Designing a minibinder against an McjB C-terminal domain protein

The target is a microcin J25-processing protein McjB C-terminal domain-containing protein from unclassified Acidobacteriota: MFWKSFLGLLAYDVFLPRQKFSGVHRIVRDWPVRRSEVGAETVQRVCNAVNHALMWYPKRVMCLQRAAVTTCLLRNQGVPARMILGAQKYPFRAHAWVEVDGRPVNETNSDVQLKYGVWEKC

The starting binder has 63 residues: DKLAEAIFFVSEYYEKNPDPKTQKLGEEFYDALFSKDPREKVIKVLEKFDSEDFADLIEYLKQ

Backbone model:
């Protein structure tokens, strides 16, 4: 799981040049949920692996990259995860995060759904 | 999809240029995004603030 997470982060940086968000949207929107057995700890296991890969990754990883990779990896494990794209007004800021069963996952700030107006659910 | 790209562009612009004019741009941009006709209104907001930094984005949105 660590190496899949690390390679996912690397693939993003190789194939999705910075500032090309429309490509990311398309890839995540079309990424299938694989048919797989989903265990009670699957979401936590994937999120932990992504966080572990972030510790070793040699570049700062922005929220869009983290959310896109996490969503795709969860879907590969059979979890119907969605990447959420949102914005807040005061100050204006974009944020991307992942939801499973309508709840944010791997977010330290549980009020992300309150702070950000949702633009798109992928 | 083009509006999602604009959201992240303006977010980065706002972060790199933290002045009162940029804050007002962000607030107006947000209101345009969540309006009934977001694409047209977003373009008008960006044109109103008349920055060379948005010229390519504005052209992209008009396509």
């Amino acid at each position: 799981m660590f190496w899949k997470s690390f390679l996912g982060l690397l693939a993003y940086d190789v194939f999705l040049p910075r500032q090309k968000f429309s490509g990311v949207h398309r890839i995540v929107r079309d990424w299938p949920v694989r048919r797989s057995e989903v265990g009670a700890e699957t979401v936590q296991r994937v999120c932990n692996a992504v966080n572990h890969a972030l510790m070793w990754y040699p570049k700062r990883v922005m929220c869009l990259q983290r959310a896109a990779v996490t969503t795709c990896l969860l879907r590969n494990q059979g979890v119907p995860a969605r990447m959420i794209l949102g914005a807040q007004k005061y100050p204006f800021r974009a944020h991307a995060w992942v939801e499973v069963d309508g709840r944010p996952v791997n977010e330290t700030n549980s009020d992300v759904q309150l702070k950000y107006g949702v633009w798109e659910k992928c | 999809d083009k509006l999602a790209e604009a959201i992240f562009f303006v977010s980065e612009y706002y972060e790199k240029n933290p002045d009162p004019k940029t804050q007002k741009l962000g607030e107006e941009f947000y209101d345009a995004l969540f309006s009934k006709d977001p694409r047209e209104k977003v373009i008008k907001v960006l044109e109103k603030f008349d920055s060379e930094d948005f010229a390519d984005l504005i052209e992209y949105l008009k396509q």

The site spans the target's strands around L85–Q88, R93–A96 and G117–E120, its K89–F92 loop, and its nearby F21, H25 and L64. The binder meets it mainly with helices 1 and 2. Every structure and effect on binding here is a computed estimate, and nothing has been measured. Each mutant is made from, and compared with, the best design so far, called the incumbent. All swaps are in the binder.

1. Gain, loss or no change from E5R with Y30R? Prediction: loss. In helix 1, R5 gives up a hydrogen bond to target S22, though it reaches target H25. In helix 2, R30 loses the tyrosine's packing on target A87 and Q88, and the binder shifts. A flexible, charged chain may substitute poorly for that ring, but either swap could be responsible.

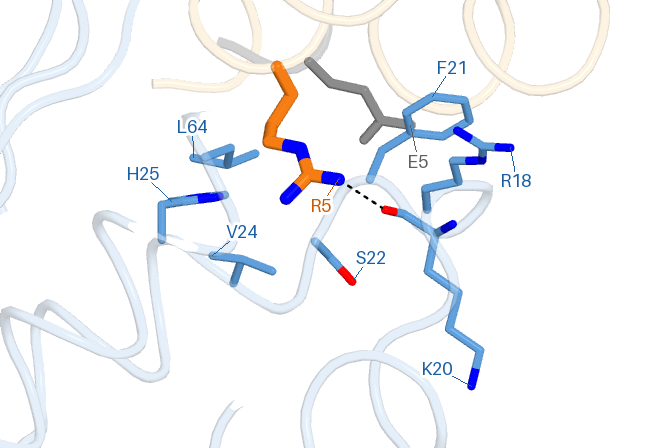
E5R near target F21, S22 and H25, with the old side chain gray, the new one orange and target residues blue. Only one of the repeated predictions is pictured each time, with dashes for its possible hydrogen bonds; only those that persist from model to model count as bonds in the text.

2. What would you expect A4S with Q23E to do to binding, if anything? Prediction: probably nothing. A4 only grazes the target, whereas S4 packs against target H25 and hydrogen-bonds to target W119 and E120. Position 23 makes no lasting contact either way. The added bonds bring no evident benefit, and the starting design stays.

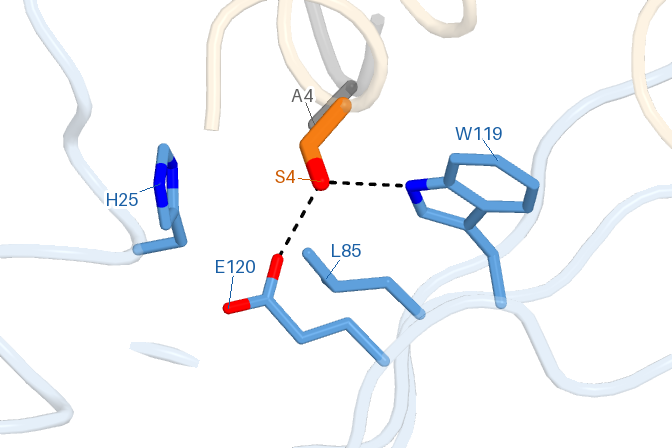
A4S among target H25, L85, W119 and E120.

3. Suppose someone swaps in E5A, V10S and E12D. Is that an upgrade for binding? Prediction: no, a downgrade. Along helix 1, A5 cannot hydrogen-bond to target S22, S10 loses valine's contact with target F92, and position 12 remains out of contact. Removing nonpolar surface beside F92 is one plausible cost.

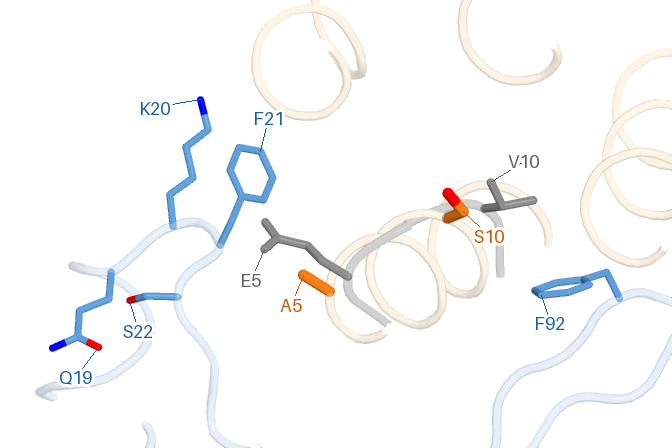
E5A and V10S with target F21, S22 and F92.

4. Would I7L, E12D and F29E together help or hurt the interaction? Prediction: hurt. L7 keeps target A94 but trades target W119 for F92. In helix 2, F29 rests against that same F92, which E29 scarcely reaches, while D12 again contacts nothing. A carboxylate is probably a poor neighbor for this aromatic ring.

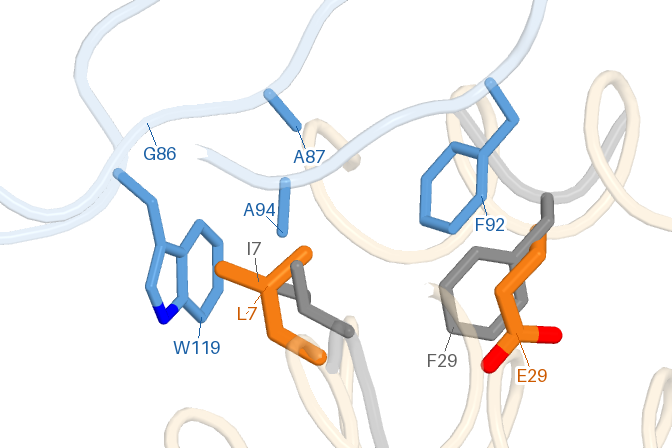
I7L and F29E beside target F92, A94 and W119.

5. Gain, loss or no change from E5L with F8R? Prediction: loss. F8 sits against target F21, L64, L85 and A94, but R8 retains only L64. L5 drops the bond to target S22, and binder S11 loses its hydrogen bond to the target's A94 backbone. Putting a charge in so hydrophobic a patch is the likely problem.

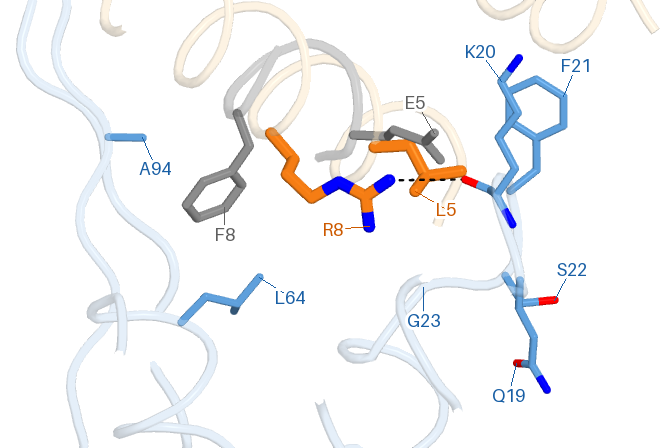
F8R and E5L near target F21, S22, L64 and A94.

6. How would you expect E5F, E12S and F29I to affect binding? Prediction: probably very little. F5 lies against target F21 without the S22 bond, S12 makes no stable contact, and I29 still meets target F92. This suggests that the S22 bond is dispensable and that position 29 need not be aromatic. The incumbent stays.

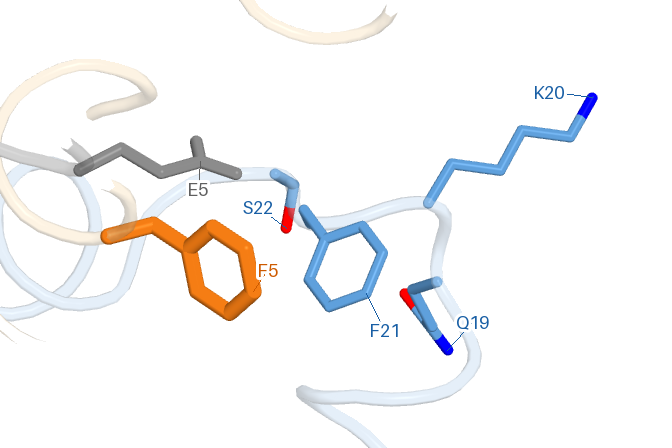
E5F beside target F21 and S22.

7. Suppose D1S, L3V and A4S go in together. Is that an upgrade? Prediction: yes, an upgrade. At the N-terminus, S1 removes a negative charge near target E120 and hydrogen-bonds through its backbone to target H25. V3 keeps leucine's contact with target W119, and S4 bonds to W119 and E120. Since A4S brings no gain in mutant 2, relief of charge repulsion is an attractive explanation, though not an isolated one. All three swaps enter the new incumbent.

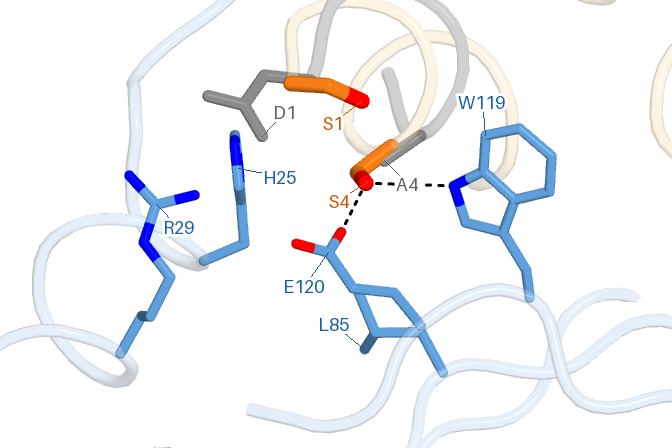
A4S and D1S near target H25, W119 and E120.

8. Would S4A with E27I help or hurt? Prediction: hurt. A4 forfeits the serine's hydrogen bonds to target W119 and E120. In helix 2, I27 packs against target K89 and Y90 as E27 does, but no longer offers a negative charge near the lysine. Either change could contribute.

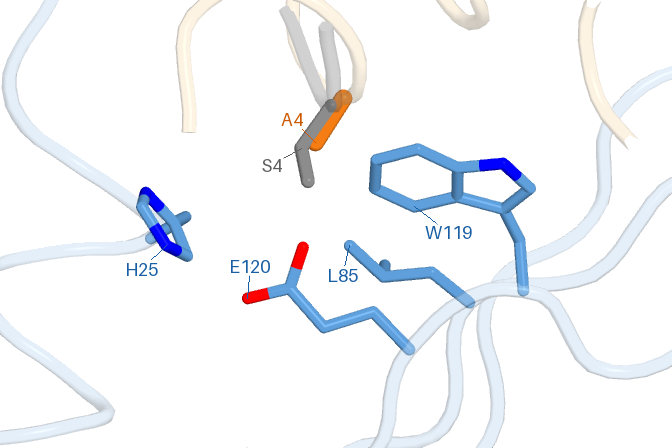
S4A with target H25, L85, W119 and E120.

9. Gain, loss or no change from I7M with D56A? Prediction: gain. M7 keeps isoleucine's contacts with target A94 and W119 and extends to target L85, G86 and A87. Its longer, unbranched chain probably fits this strand surface more fully. In helix 4, position 56 moves its contact from target F21 to K20 and may also contribute. Nearby bonds rearrange, with binder S1 now bonding to target E120 and binder S4 to target H25 in place of W119. Both swaps carry forward.

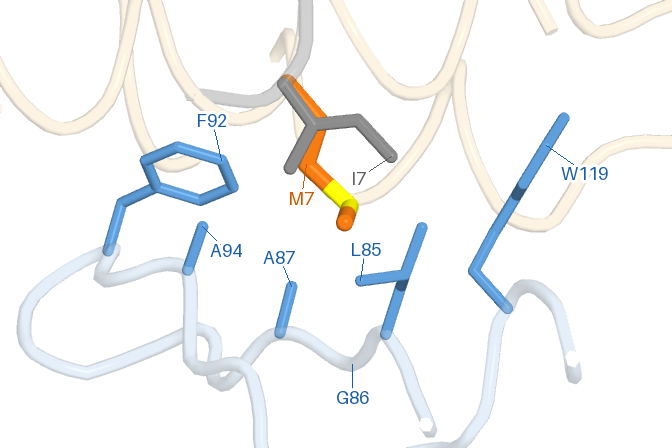
I7M against target L85, G86, A87, A94 and W119.

10. What would you expect from E5P, E27I and Y30G? Prediction: probably much weaker binding. The model finds no reliable placement for this mutant, so its contacts cannot be read. Proline can disrupt helix 1, while glycine can loosen helix 2 and removes the ring that covers target A87–K89 and F92. The share due to I27 is unknown.

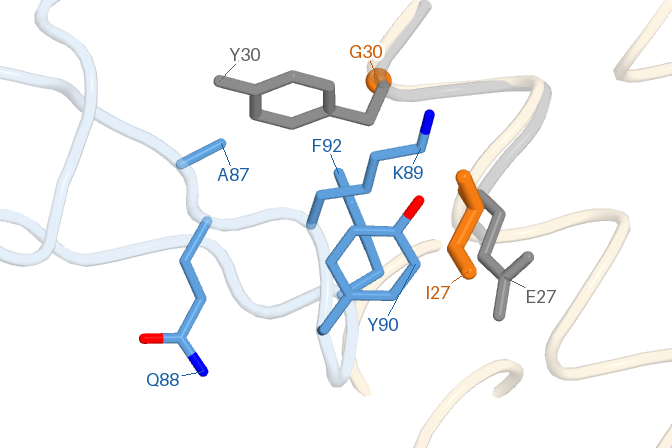
Y30G and E27I, laid onto the earlier design's pose, near target A87–Y90 and F92.

11. Suppose someone introduces G26M and Y30E. Is that an upgrade? Prediction: no, a downgrade. In helix 2, M26 packs on target F92, which glycine hardly reaches. E30 hydrogen-bonds to the backbone of target Y90 and F92 but abandons target A87 and Q88, and binder M7 slips off target L85. The new contacts apparently fail to repay the lost packing.

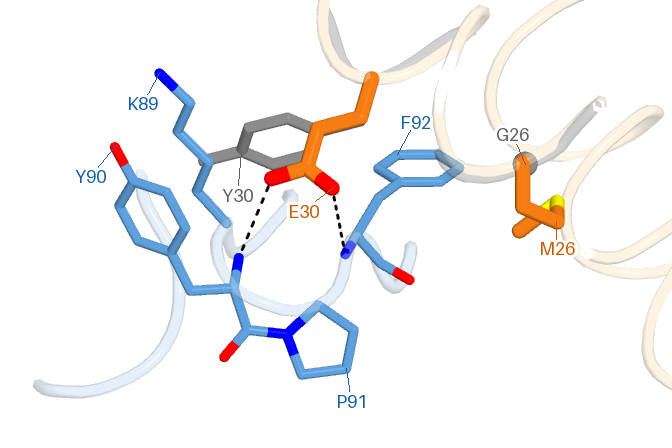
Y30E and G26M near target K89–F92, with the old binder laid onto the new pose.

12. Would D19S with K48E help or hurt? Prediction: help. Neither position 19, in a loop, nor position 48, in helix 3, holds a contact with the target before or after. Binder S11 regains contact with target F92, but the contacts do little to explain the result. Both swaps join the incumbent.

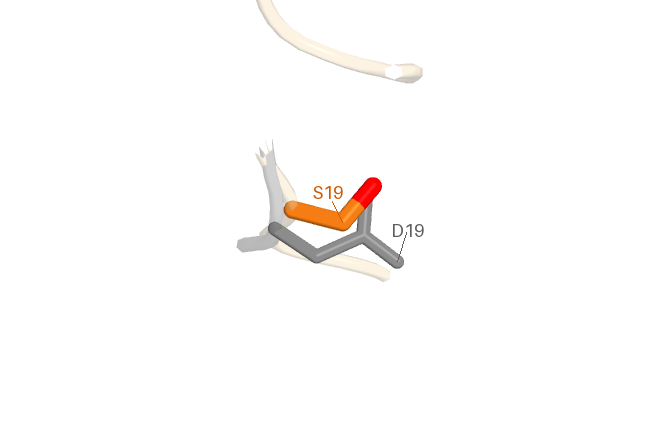
D19S, with no target residue close enough to be drawn.

13. Gain, loss or no change from F29V with L57W? Prediction: a large loss. V29 still meets target F92, and W57 in helix 4 still meets target F21. Elsewhere, binder V3 leaves target W119, M7 leaves target L85, and S4 loses its bond to target H25. Isoleucine is tolerated at 29 in mutant 6, so the bulky tryptophan may be disturbing the fit, although valine could also be too small.

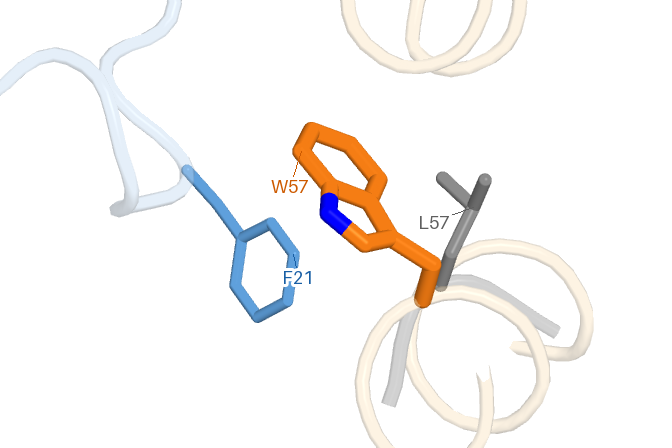
L57W beside target F21.

14. What would you expect E5Q with F8Y to do to binding? Prediction: probably weaken it. Q5 adds hydrogen bonds to target H25 and the target's S22 backbone. Y8 bonds to the backbone of target H95 and A96, but loses phenylalanine's packing on them and on H25. The extra hydroxyl may fit poorly in this largely nonpolar pocket, despite finding partners.

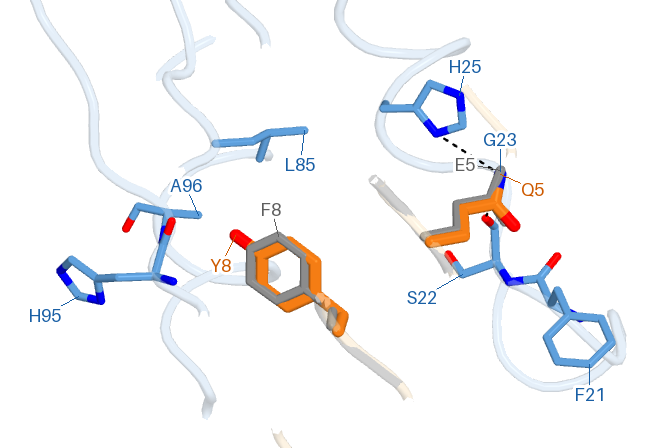
F8Y and E5Q among target S22, H25, L85, H95 and A96.

15. Suppose S4A and D53A are swapped in. Is that an upgrade? Prediction: no, a downgrade. A4 exchanges hydrogen bonds to target H25 and E120 for packing on target W119. Position 53, in helix 4, stays away from the target. The missing bonds could matter, but so could an indirect effect of D53A.

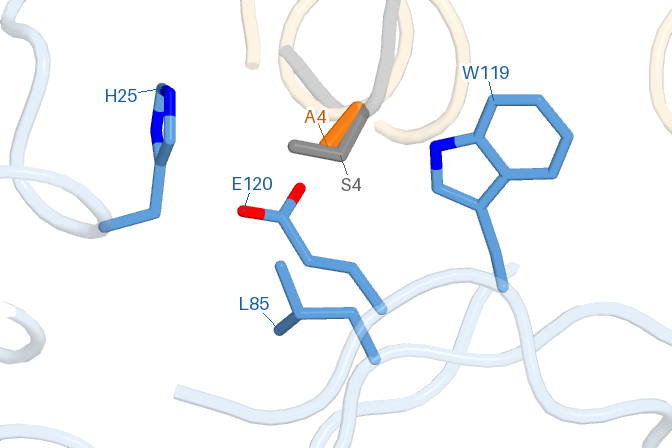
S4A near target H25, W119 and E120.

16. Would E5Q with E12Q help or hurt? Prediction: neither, really. Q5 stays against target H25 and bonds to the target's S22 backbone, while Q12 gives up the salt bridge that E12 now makes with target R18. Unless these effects cancel, neither matters much, which points toward F8Y as the cost in mutant 14. The incumbent stays.

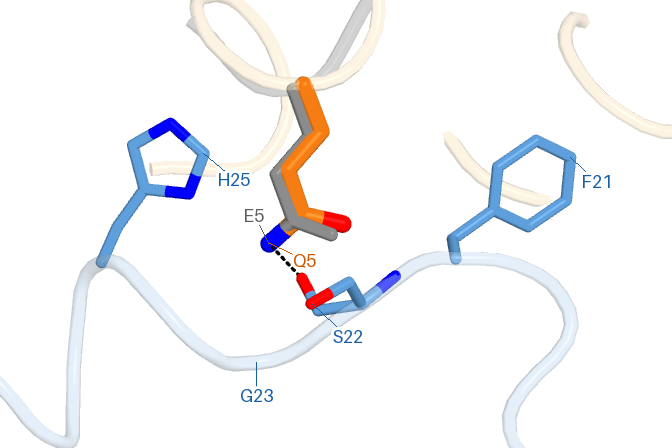
E5Q beside target F21, S22 and H25.

17. Gain, loss or no change from F8M with P38F? Prediction: loss. M8 keeps target L64 and A94 but lets go of target H25, L85, H95 and A96. In helix 3, F38 touches target W119 just as proline does. Hydrophobicity alone seems insufficient at position 8, where a broad ring covers more, though P38F may share the blame.

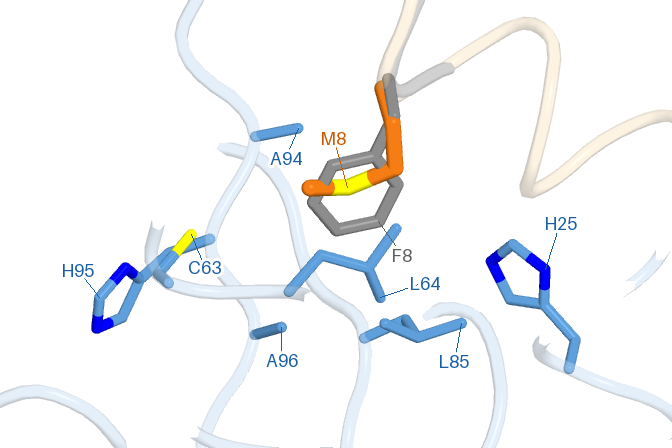
F8M among target H25, L64, L85 and A94–A96.

18. How would you expect S4A with K41R to affect binding? Prediction: probably very little. A4 again trades the bonds to target H25 and E120 for contact with target W119, and position 41 in helix 3 makes no lasting contact. The serine's bonds therefore look nonessential, and the partner swaps may account for the losses in mutants 8 and 15. The incumbent stays.

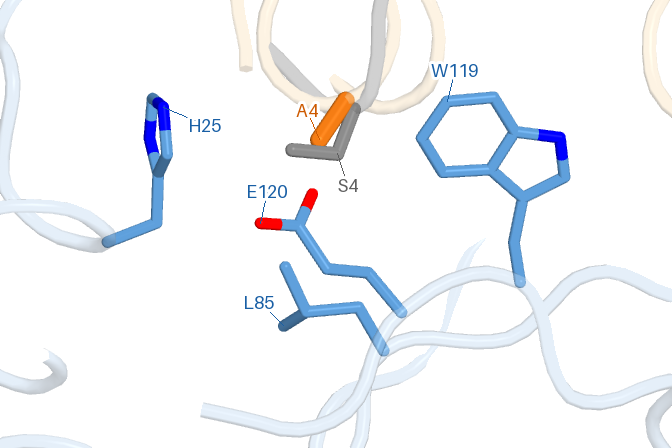
S4A beside target H25, L85, W119 and E120.

The best design overall is mutant 12, predicted to bind far better than the start, with a confidently modelled interface. It carries D1S, L3V, A4S, I7M, D19S, K48E and D56A: SKVSEAMFFVSEYYEKNPSPKTQKLGEEFYDALFSKDPREKVIKVLEEFDSEDFAALIEYLKQ

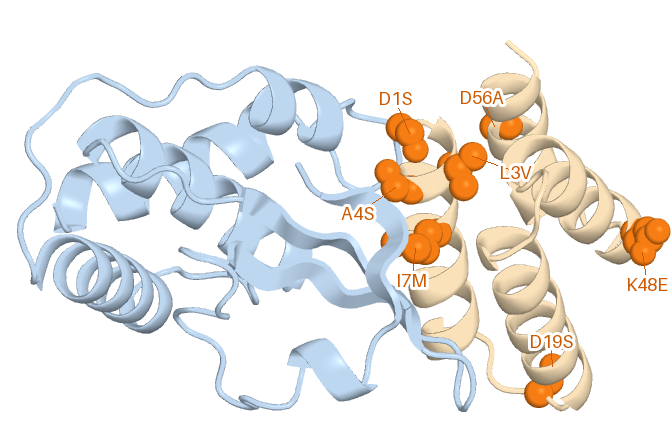
The whole final complex, with the target pale blue, the binder pale orange and side chains that differ from the start as orange spheres.

What does this target want from a binder? Since swaps always come in groups, the preferences at single positions are inferences. The predictions favor a hydrophobic center on helix 1, with phenylalanine at 8 against target L64, L85 and A94–A96, and methionine at 7 spanning target L85–A87 and W119. Beside them, binder S11 hydrogen-bonds to the target's A94 backbone. The predictions also favor tyrosine at 30 across target A87–K89, and nonpolar side chains at 10 and 29 around target F92. Near target E120, a small, uncharged N-terminal residue looks preferable to aspartate, while serine at 4 is of uncertain benefit. Positions 5 and 12 tolerate several substitutions.

The predictions disfavor charge at 8, 29 or 30, even conservative replacements for F8, proline or glycine substitutions within the contact helices, and possibly extra bulk at 57. Throughout, well-fitted packing is a better guide to predicted binding than added hydrogen bonds.